Researcher: The target is an exonuclease domain-containing protein from Vibrio: MSNKDNYLVIDLEMTCEETTPKGYVPEIIQIGIVELNAQGSLVSEKMLFVKPTINQVSAFCTKLTGVTPKQVKSASPLVMVMNTLVKYGIKNKKLVFWGVDNLQFQNECELKGIDVPISTSIINLSLVHSALMGTNQKIKLNDALKQWGITPEGKAHDALVDAKNTAKLFTKLIGVANNINKQQGE

The starting binder is a nanobody: EVQLVESGGGLVQPGGSLRLSCAASGFIPRHMVESWVRQAPGKGLEWVSYINIDNGYINYADSVKGRFTISRDNSKNTLYLQMNSLRAEDTASYYCARLDNYNPDDNVWGQGTLVTVSS

Co-folded model of the target and the binder:
């Protein structure tokens, strides 16, 4: 099977403030990526820090996300990180997010003059989950995991931790569909 | 085949100026970003500045804003970095890079030019 059939499960952490000023522009500071094959089996895990060029990483942001000013000071800016993500297959693979973090890529790249092709094969897993559960209620990833009998791993708001937990939920959903297909094809 | 060659490095006193050049040869695909990256002795790579060739967007690292200016001469296919008010912490090997965000296998790096800022 080709790498184009694989999934990239992606989570972002962004700059943030305790009280958001008018006109605030959040910037990506951490990207977590879990690659799954078409059957939902783990292929790789990657984590990248991103250097913000508009905001600084505040003490509040560090407390929430664990990302420190030192980590981002030595990191590459978004333009170079997006180039790396194309190597990982963000252009051609199927993308999975808990929510609409893909819009952050689009908005921030537009603002910063970065022209990067991102796959149009995008799954908003939170929306899929809400549809499956028959609810309009917005629900946090960890609560969704508990609904499916999955113990959340690690500290929330760490991009790789959240990507891994999103992947666990996604793999669970693939497993349910596989059981349906086995019953029908036998 | 694209090759990048940096020049213009050297020894300079604090407060001095240097202009780095990065000459490119060969075919240049669209959607390219040209960047300066530096590596201080015994340290990792630090991004300095970039320019998007297609739309002219420019950005700088905080450590160099107001002191360094990136520019490009399209007729010569040459990237420049004007470095003013140089400081000891600017001492590094400076590399130019050409990034193809549509096909990163086409990324190209120069060999680097050494800038030493010392009394």
């Amino acid at each position: 099977m080709s790498n184009k059939d694989n999934y990239l499960v992606i989570d972002l952490e962004m700059t943030c403030e305790e009280t958001t000023p008018k006109g605030y522009v959040p910037e990506i500071i951490q990207i977590g990526i879990v690659e799954l094959n078409a059957q939902g089996s783990l292929v790789s895990e990657k984590m990248l820090f991103v250097k913000p060029t508009i905001n600084q990483v505040s003490a509040f942001c560090t407390k929430l996300t664990g990302v420190t000013p030192k980590q981002v000071k030595s990191a590459s800016p978004l333009v170079m990180v997006m180039n790396t993500l194309v190597k990982y297959g963000i252009k051609n693979k199927k993308l999975v997010f808990w929510g609409v973090d893909n819009l952050q890529f689009q908005n921030e790249c537009e603002l910063k003059g970065i022209d990067v092709p991102i796959s149009t094969s995008i799954i908003n897993l939170s929306l899929v989950h809400s549809a499956l559960m028959g609810t309009n209620q917005k629900i946090k990833l960890n609560d969704a995991l508990k609904q499916w009998g999955i113990t959340p791993e690690g500290k929330a708001h760490d991009a790789l931790v959240d990507a891994k937990n999103t992947a666990k939920l996604f793999t669970k959903l693939i497993g349910v569909a596989n059981n349906i297909n086995k019953q029908q094809g036998e | 085949e694209v090759q990048l060659v940096e020049s213009g490095g050297g020894l300079v006193q604090p407060g001095g100026s240097l202009r780095l050049s990065c000459a490119a040869s060969g075919f240049i695909p669209r959607h390219m970003v040209e960047s300066w990256v530096r590596q201080a002795p015994g340290k990792g790579l630090e991004w300095v500045s970039y320019i998007n060739i297609d739309n002219g967007y420019i950005n700088y690292a905080d450590s160099v804003k107001g002191r360094f200016t990136i520019s490009r001469d399209n007729s010569k296919n040459t990237l420049y970095l004007q470095m003013n008010s140089l400081r000891a912490e600017d001492t590094a090997s400076y590399y130019c890079a050409r990034l193809d965000n549509y096909n990163p296998d086409d990324n190209v790096w120069g060999q680097g030019t050494l800038v030493t800022v010392s009394s």

How does it sit on the target?

Modeller: The structures and binding effects here, however plausible, are computed rather than measured. Numbering runs sequentially along each chain, without an antibody scheme. The binder's V33, W47, Y50 and L99 cover a hydrophobic patch around the target's helical V79 and M80. CDR2 lies against target K112 and G113, while CDR3 gathers around target N83 and reaches the loop carrying D115 to P117.

Researcher: The binder's D54, in CDR2, has no stable contact with the target. How's predicted binding affected by D54R?

Modeller: Positively, by a large margin, so this design becomes the running best. R54 forms a salt bridge with target D115, which loses its hydrogen bond to binder H31. Replacing a negative charge with a positive one near that carboxylate probably explains the gain.

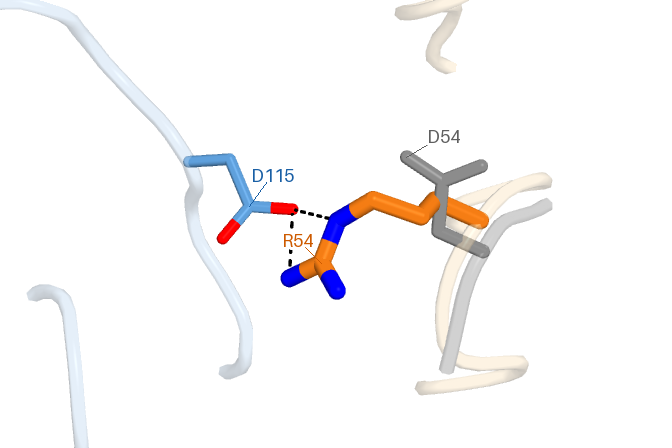
D54R beside target D115, with the old side chain gray, the new one orange and the target's residues blue. These views use one predicted model apiece and draw its polar contacts as dashes; only those that persist from model to model count as bonds in the text.

Researcher: Binder Y57, also in CDR2, rests on target K112 and G113. Explain whether Y57T is expected to gain or lose affinity compared with the running best.

Modeller: It loses predicted affinity, so Y57 stays. Threonine makes no lasting contact. Other contacts shift: binder D62 gains a salt bridge with target K51, while binder Y50 loses its hydrogen bond to target K112. Threonine seems too short to replace the ring.

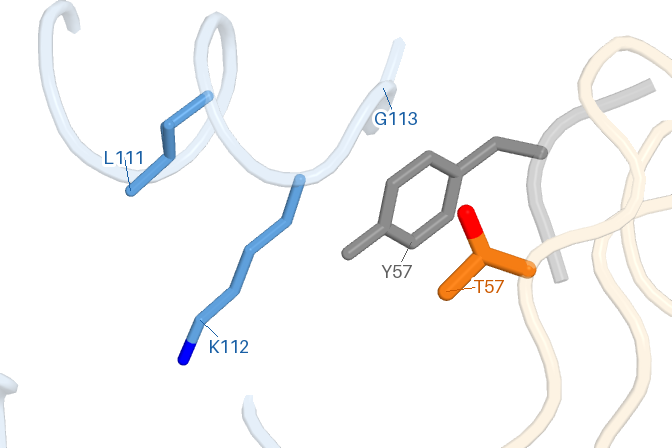
Y57T with target L111, K112 and G113.

Researcher: In CDR3, L99 sits against target M80. Should L99A be considered a gain-of-binding variant?

Modeller: No, it is predicted to bind far worse, and L99 is kept. No reliable bound arrangement emerges. Alanine would presumably leave a gap beside the methionine that leucine fills.

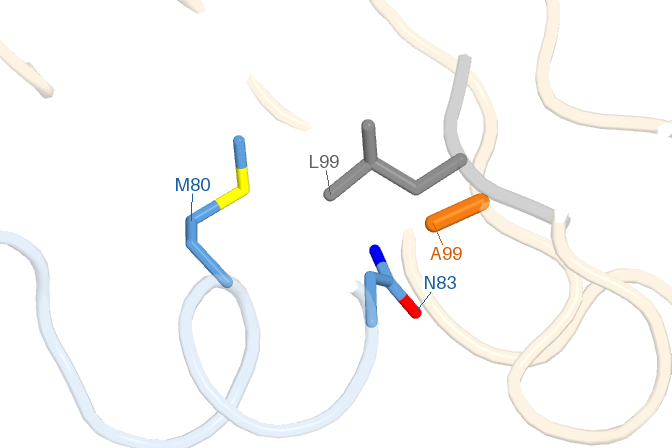
L99A with target M80 and N83.

Researcher: CDR3's P104 nestles against N83, V86 and K87 on the target helix. How's modelled binding affected by P104K?

Modeller: Very negatively, so proline remains. The binder cannot be placed with confidence. A long, charged lysine may fit poorly where the compact ring sits, and it would also loosen the loop's backbone.

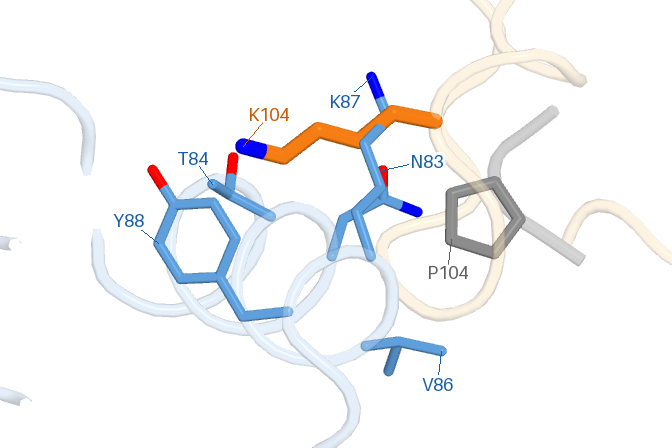
P104K laid onto the earlier design's pose, with target N83, V86 and K87 among the residues drawn.

Researcher: N55 in CDR2 hydrogen-bonds to the backbone of target G113. Does N55H gain or lose affinity against the running best?

Modeller: It loses affinity in the prediction and is set aside. Histidine leans on target G113 and hydrogen-bonds to target D115, but the backbone bond goes, as does one between binder D62 and target Q56. The new contacts apparently fail to repay those losses.

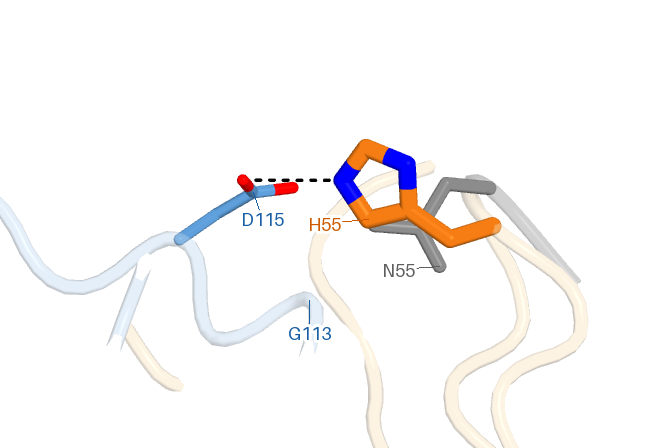
N55H with target G113 and D115.

Researcher: E34 in CDR1 makes no consistent target contact. Should E34M be considered a gain-of-binding variant?

Modeller: Yes, it gains predicted binding and joins D54R in the running best. Methionine has no steady partner on the target either, so contacts don't explain this. The position usually faces a nanobody's core, where a hydrophobic residue may support the loop better than a charged one.

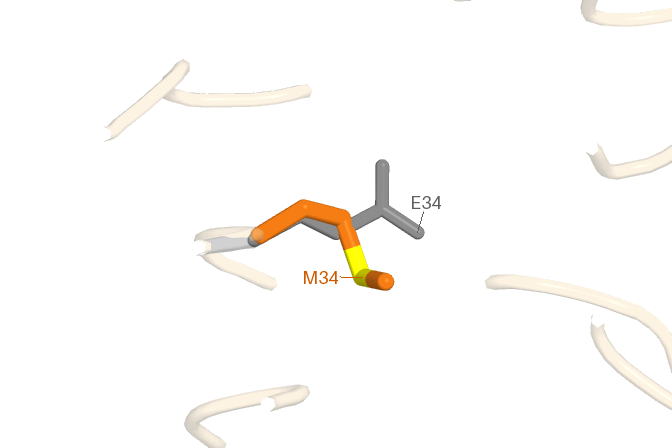
E34M, with no target residue close enough to draw.

Researcher: CDR3's N101 hydrogen-bonds to target N83 and touches target V116. How's computed binding affected by N101K?

Modeller: Negatively, and severely, so N101 stays. There is no trustworthy pose to read contacts from. Lysine is probably too long for this spot, and its side chain cannot accept a hydrogen bond as the amide can.

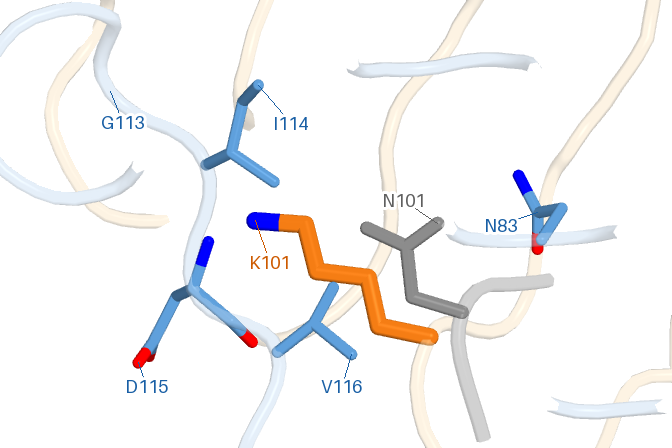
N101K with target N83 and G113 through V116.

Researcher: N52 in CDR2 hydrogen-bonds to target D115 and the backbone of target G113. Explain whether N52I gains or loses affinity compared with the running best.

Modeller: Neither; predicted affinity is about the same, and N52 is retained. Isoleucine gives up both bonds but lies against target I114, while binder N55 picks up a bond to the G113 backbone, among other shifts. The gains and losses seem to balance.

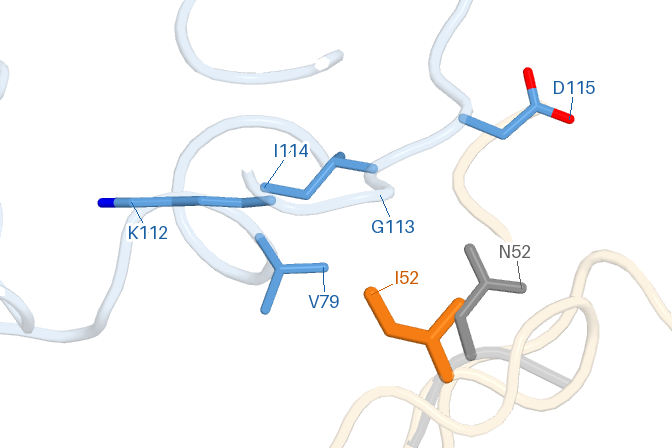
N52I with target V79 and K112 through D115.

Researcher: Back at binder P104, against target N83, V86 and K87, should P104L count as a gain-of-binding variant?

Modeller: No, predicted binding falls sharply, with no dependable placement, and proline stays. Since a hydrophobic replacement fares badly just as lysine does, proline's compact shape or backbone constraint is a likelier explanation than charge.

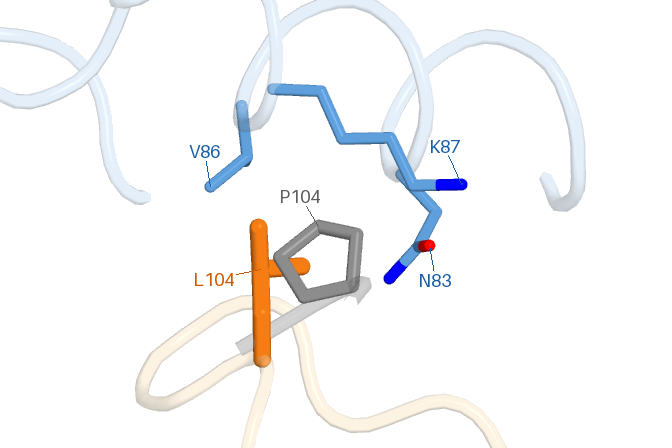
P104L with target N83, V86 and K87.

Researcher: Binder Y57 still covers target K112 and G113. How's predicted binding affected by Y57E?

Modeller: Very negatively, so tyrosine is kept. Glutamate only grazes target T53 and K112, forming no salt bridge with the lysine. As with threonine, binder Y50 loses its backbone bond, and binder W47 leaves target K51 and T53. The ring's broad surface probably helps seat this side of the binder.

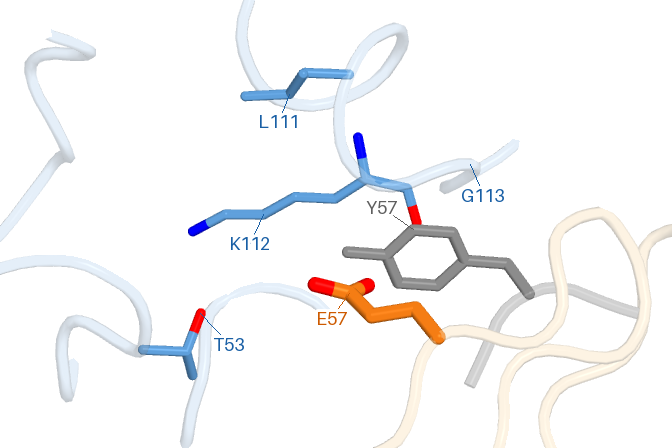
Y57E with target T53, L111, K112 and G113.

Researcher: N107 in CDR3 hydrogen-bonds to target N83. Does N107Q gain or lose affinity relative to the running best?

Modeller: It is expected to lose a great deal, and is dropped. The bound arrangement becomes uncertain. Glutamine keeps the amide but adds a methylene, which suggests that reach matters here.

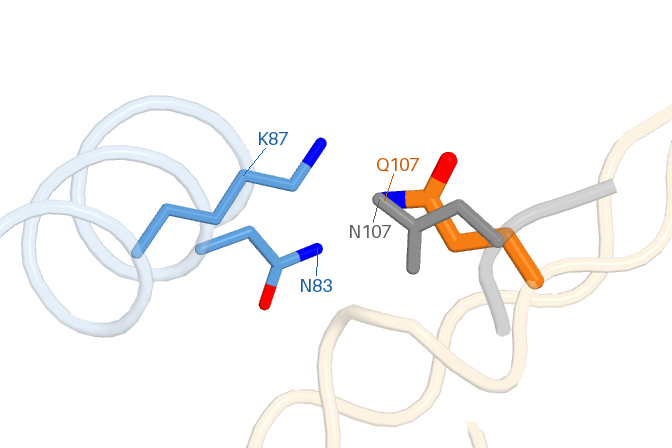
N107Q with target N83 and K87.

Researcher: CDR3's Y102 lies against target P117. Should Y102L be considered a gain-of-binding variant?

Modeller: No, the predicted effect is roughly neutral, and Y102 stays. Leucine also meets P117, although binder N101 loses its hydrogen bond to target N83. A nonpolar surface seems sufficient, with or without an aromatic ring.

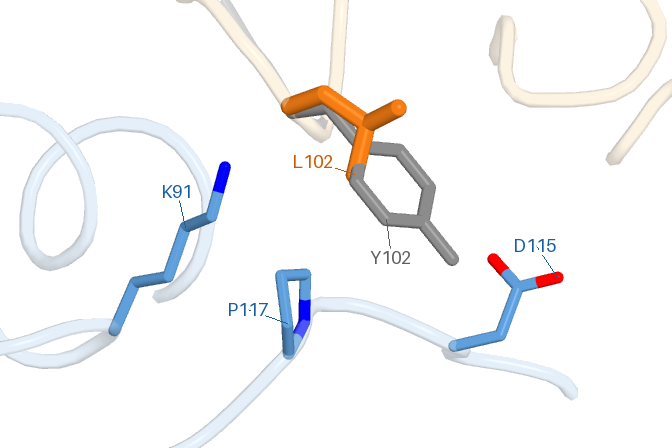
Y102L with target K91, D115 and P117.

Researcher: M32 in CDR1 has no persistent target contact. How's modelled binding affected by M32S?

Modeller: Positively, making D54R+E34M+M32S the running best. Serine gains no stable contact, and the hydrogen bond from binder N101 to target N83 disappears, so the interface offers no explanation. A small polar residue may simply suit the loop better.

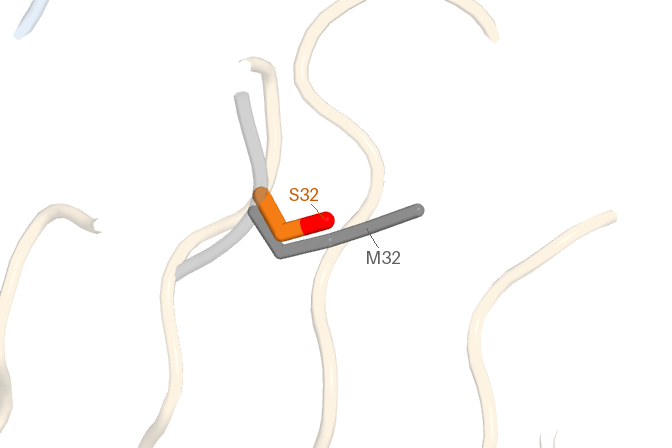
M32S, with no target residue near enough to show.

Researcher: Returning to binder N107 and its hydrogen bond with target N83, explain whether N107D gains or loses affinity.

Modeller: It loses predicted affinity heavily, so asparagine remains. Aspartate still bonds to N83, but binder D100 loses its backbone bond to that residue, and binder N52 its bond to target D115, despite extra framework packing on target M80. Together with N107Q, this suggests the site needs both asparagine's length and its neutral amide.

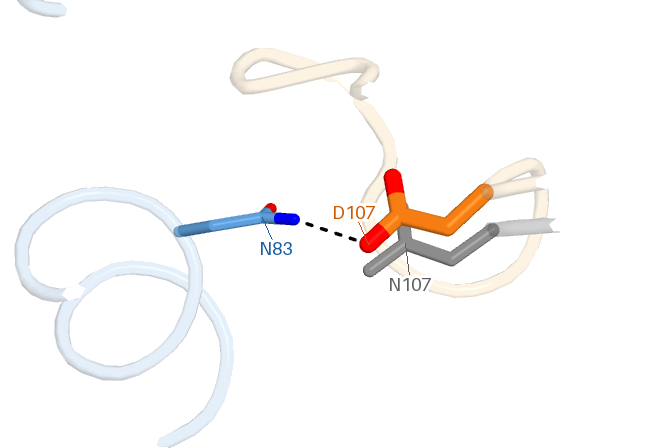
N107D with target N83.

Researcher: Y50 in CDR2 presses on target V79 and hydrogen-bonds to the backbone of target K112. Should Y50N count as a gain-of-binding variant?

Modeller: No, computed binding is far weaker, and Y50 is kept. Asparagine merely brushes V79 and makes no bond to K112, while binder N52 and K65 also lose hydrogen bonds. Tyrosine probably works by covering the valine while extending its hydroxyl to the target backbone.

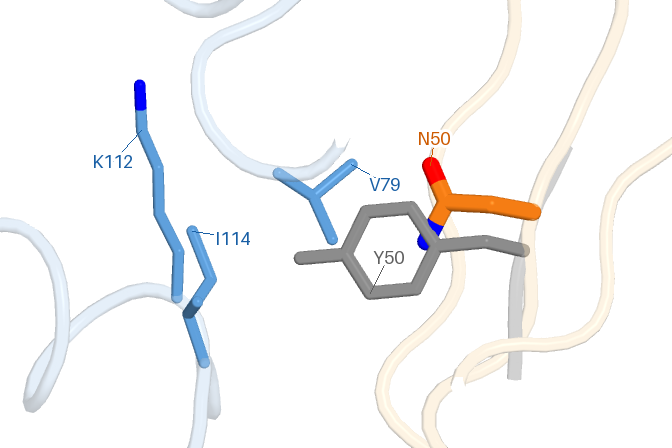
Y50N with target V79, K112 and I114.

Researcher: Binder R54 holds a salt bridge with target D115. How's predicted binding affected by R54Q?

Modeller: Negatively, so arginine stays. Glutamine hardly reaches D115. With both aspartate and glutamine ranking below arginine, a long, positively charged side chain looks like the useful feature.

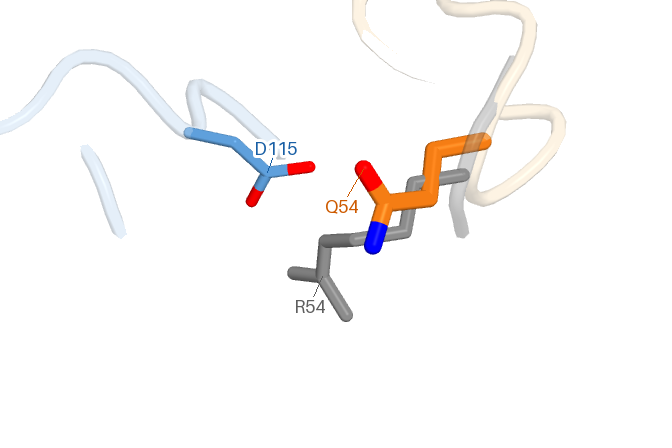
R54Q with target D115.

Researcher: Which design is best overall?

Modeller: M32S+E34M+D54R, which has a confidently modelled interface and is predicted to bind far better than the start. Its sequence is: EVQLVESGGGLVQPGGSLRLSCAASGFIPRHSVMSWVRQAPGKGLEWVSYINIRNGYINYADSVKGRFTISRDNSKNTLYLQMNSLRAEDTASYYCARLDNYNPDDNVWGQGTLVTVSS

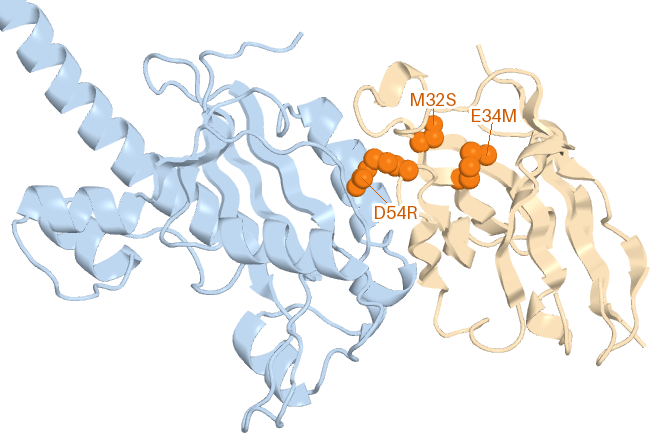
The whole final complex, with the target pale blue, the binder pale orange and the side chains of M32S+E34M+D54R as orange spheres.

Researcher: What does this target want from a binder?

Modeller: The predictions favor substantial hydrophobic side chains over target V79 and M80, notably binder Y50 and L99. Binder V33 and W47 sit there too, though no design varies them. Around target N83, the preference is for CDR3's compact P104 and the short, neutral amides of N101 and N107. Along target K112 to D115, it is for an aromatic ring at binder 57, asparagine at 55 and a positive charge at 54.

Binder 52 tolerates isoleucine, and 102 tolerates leucine. Away from direct contact, serine at 32 and methionine at 34 are favored, for uncertain reasons. The predictions argue against shrinking binder Y50, Y57 or L99, replacing P104, putting longer or charged side chains at 101 or 107, and giving up the salt bridge to target D115.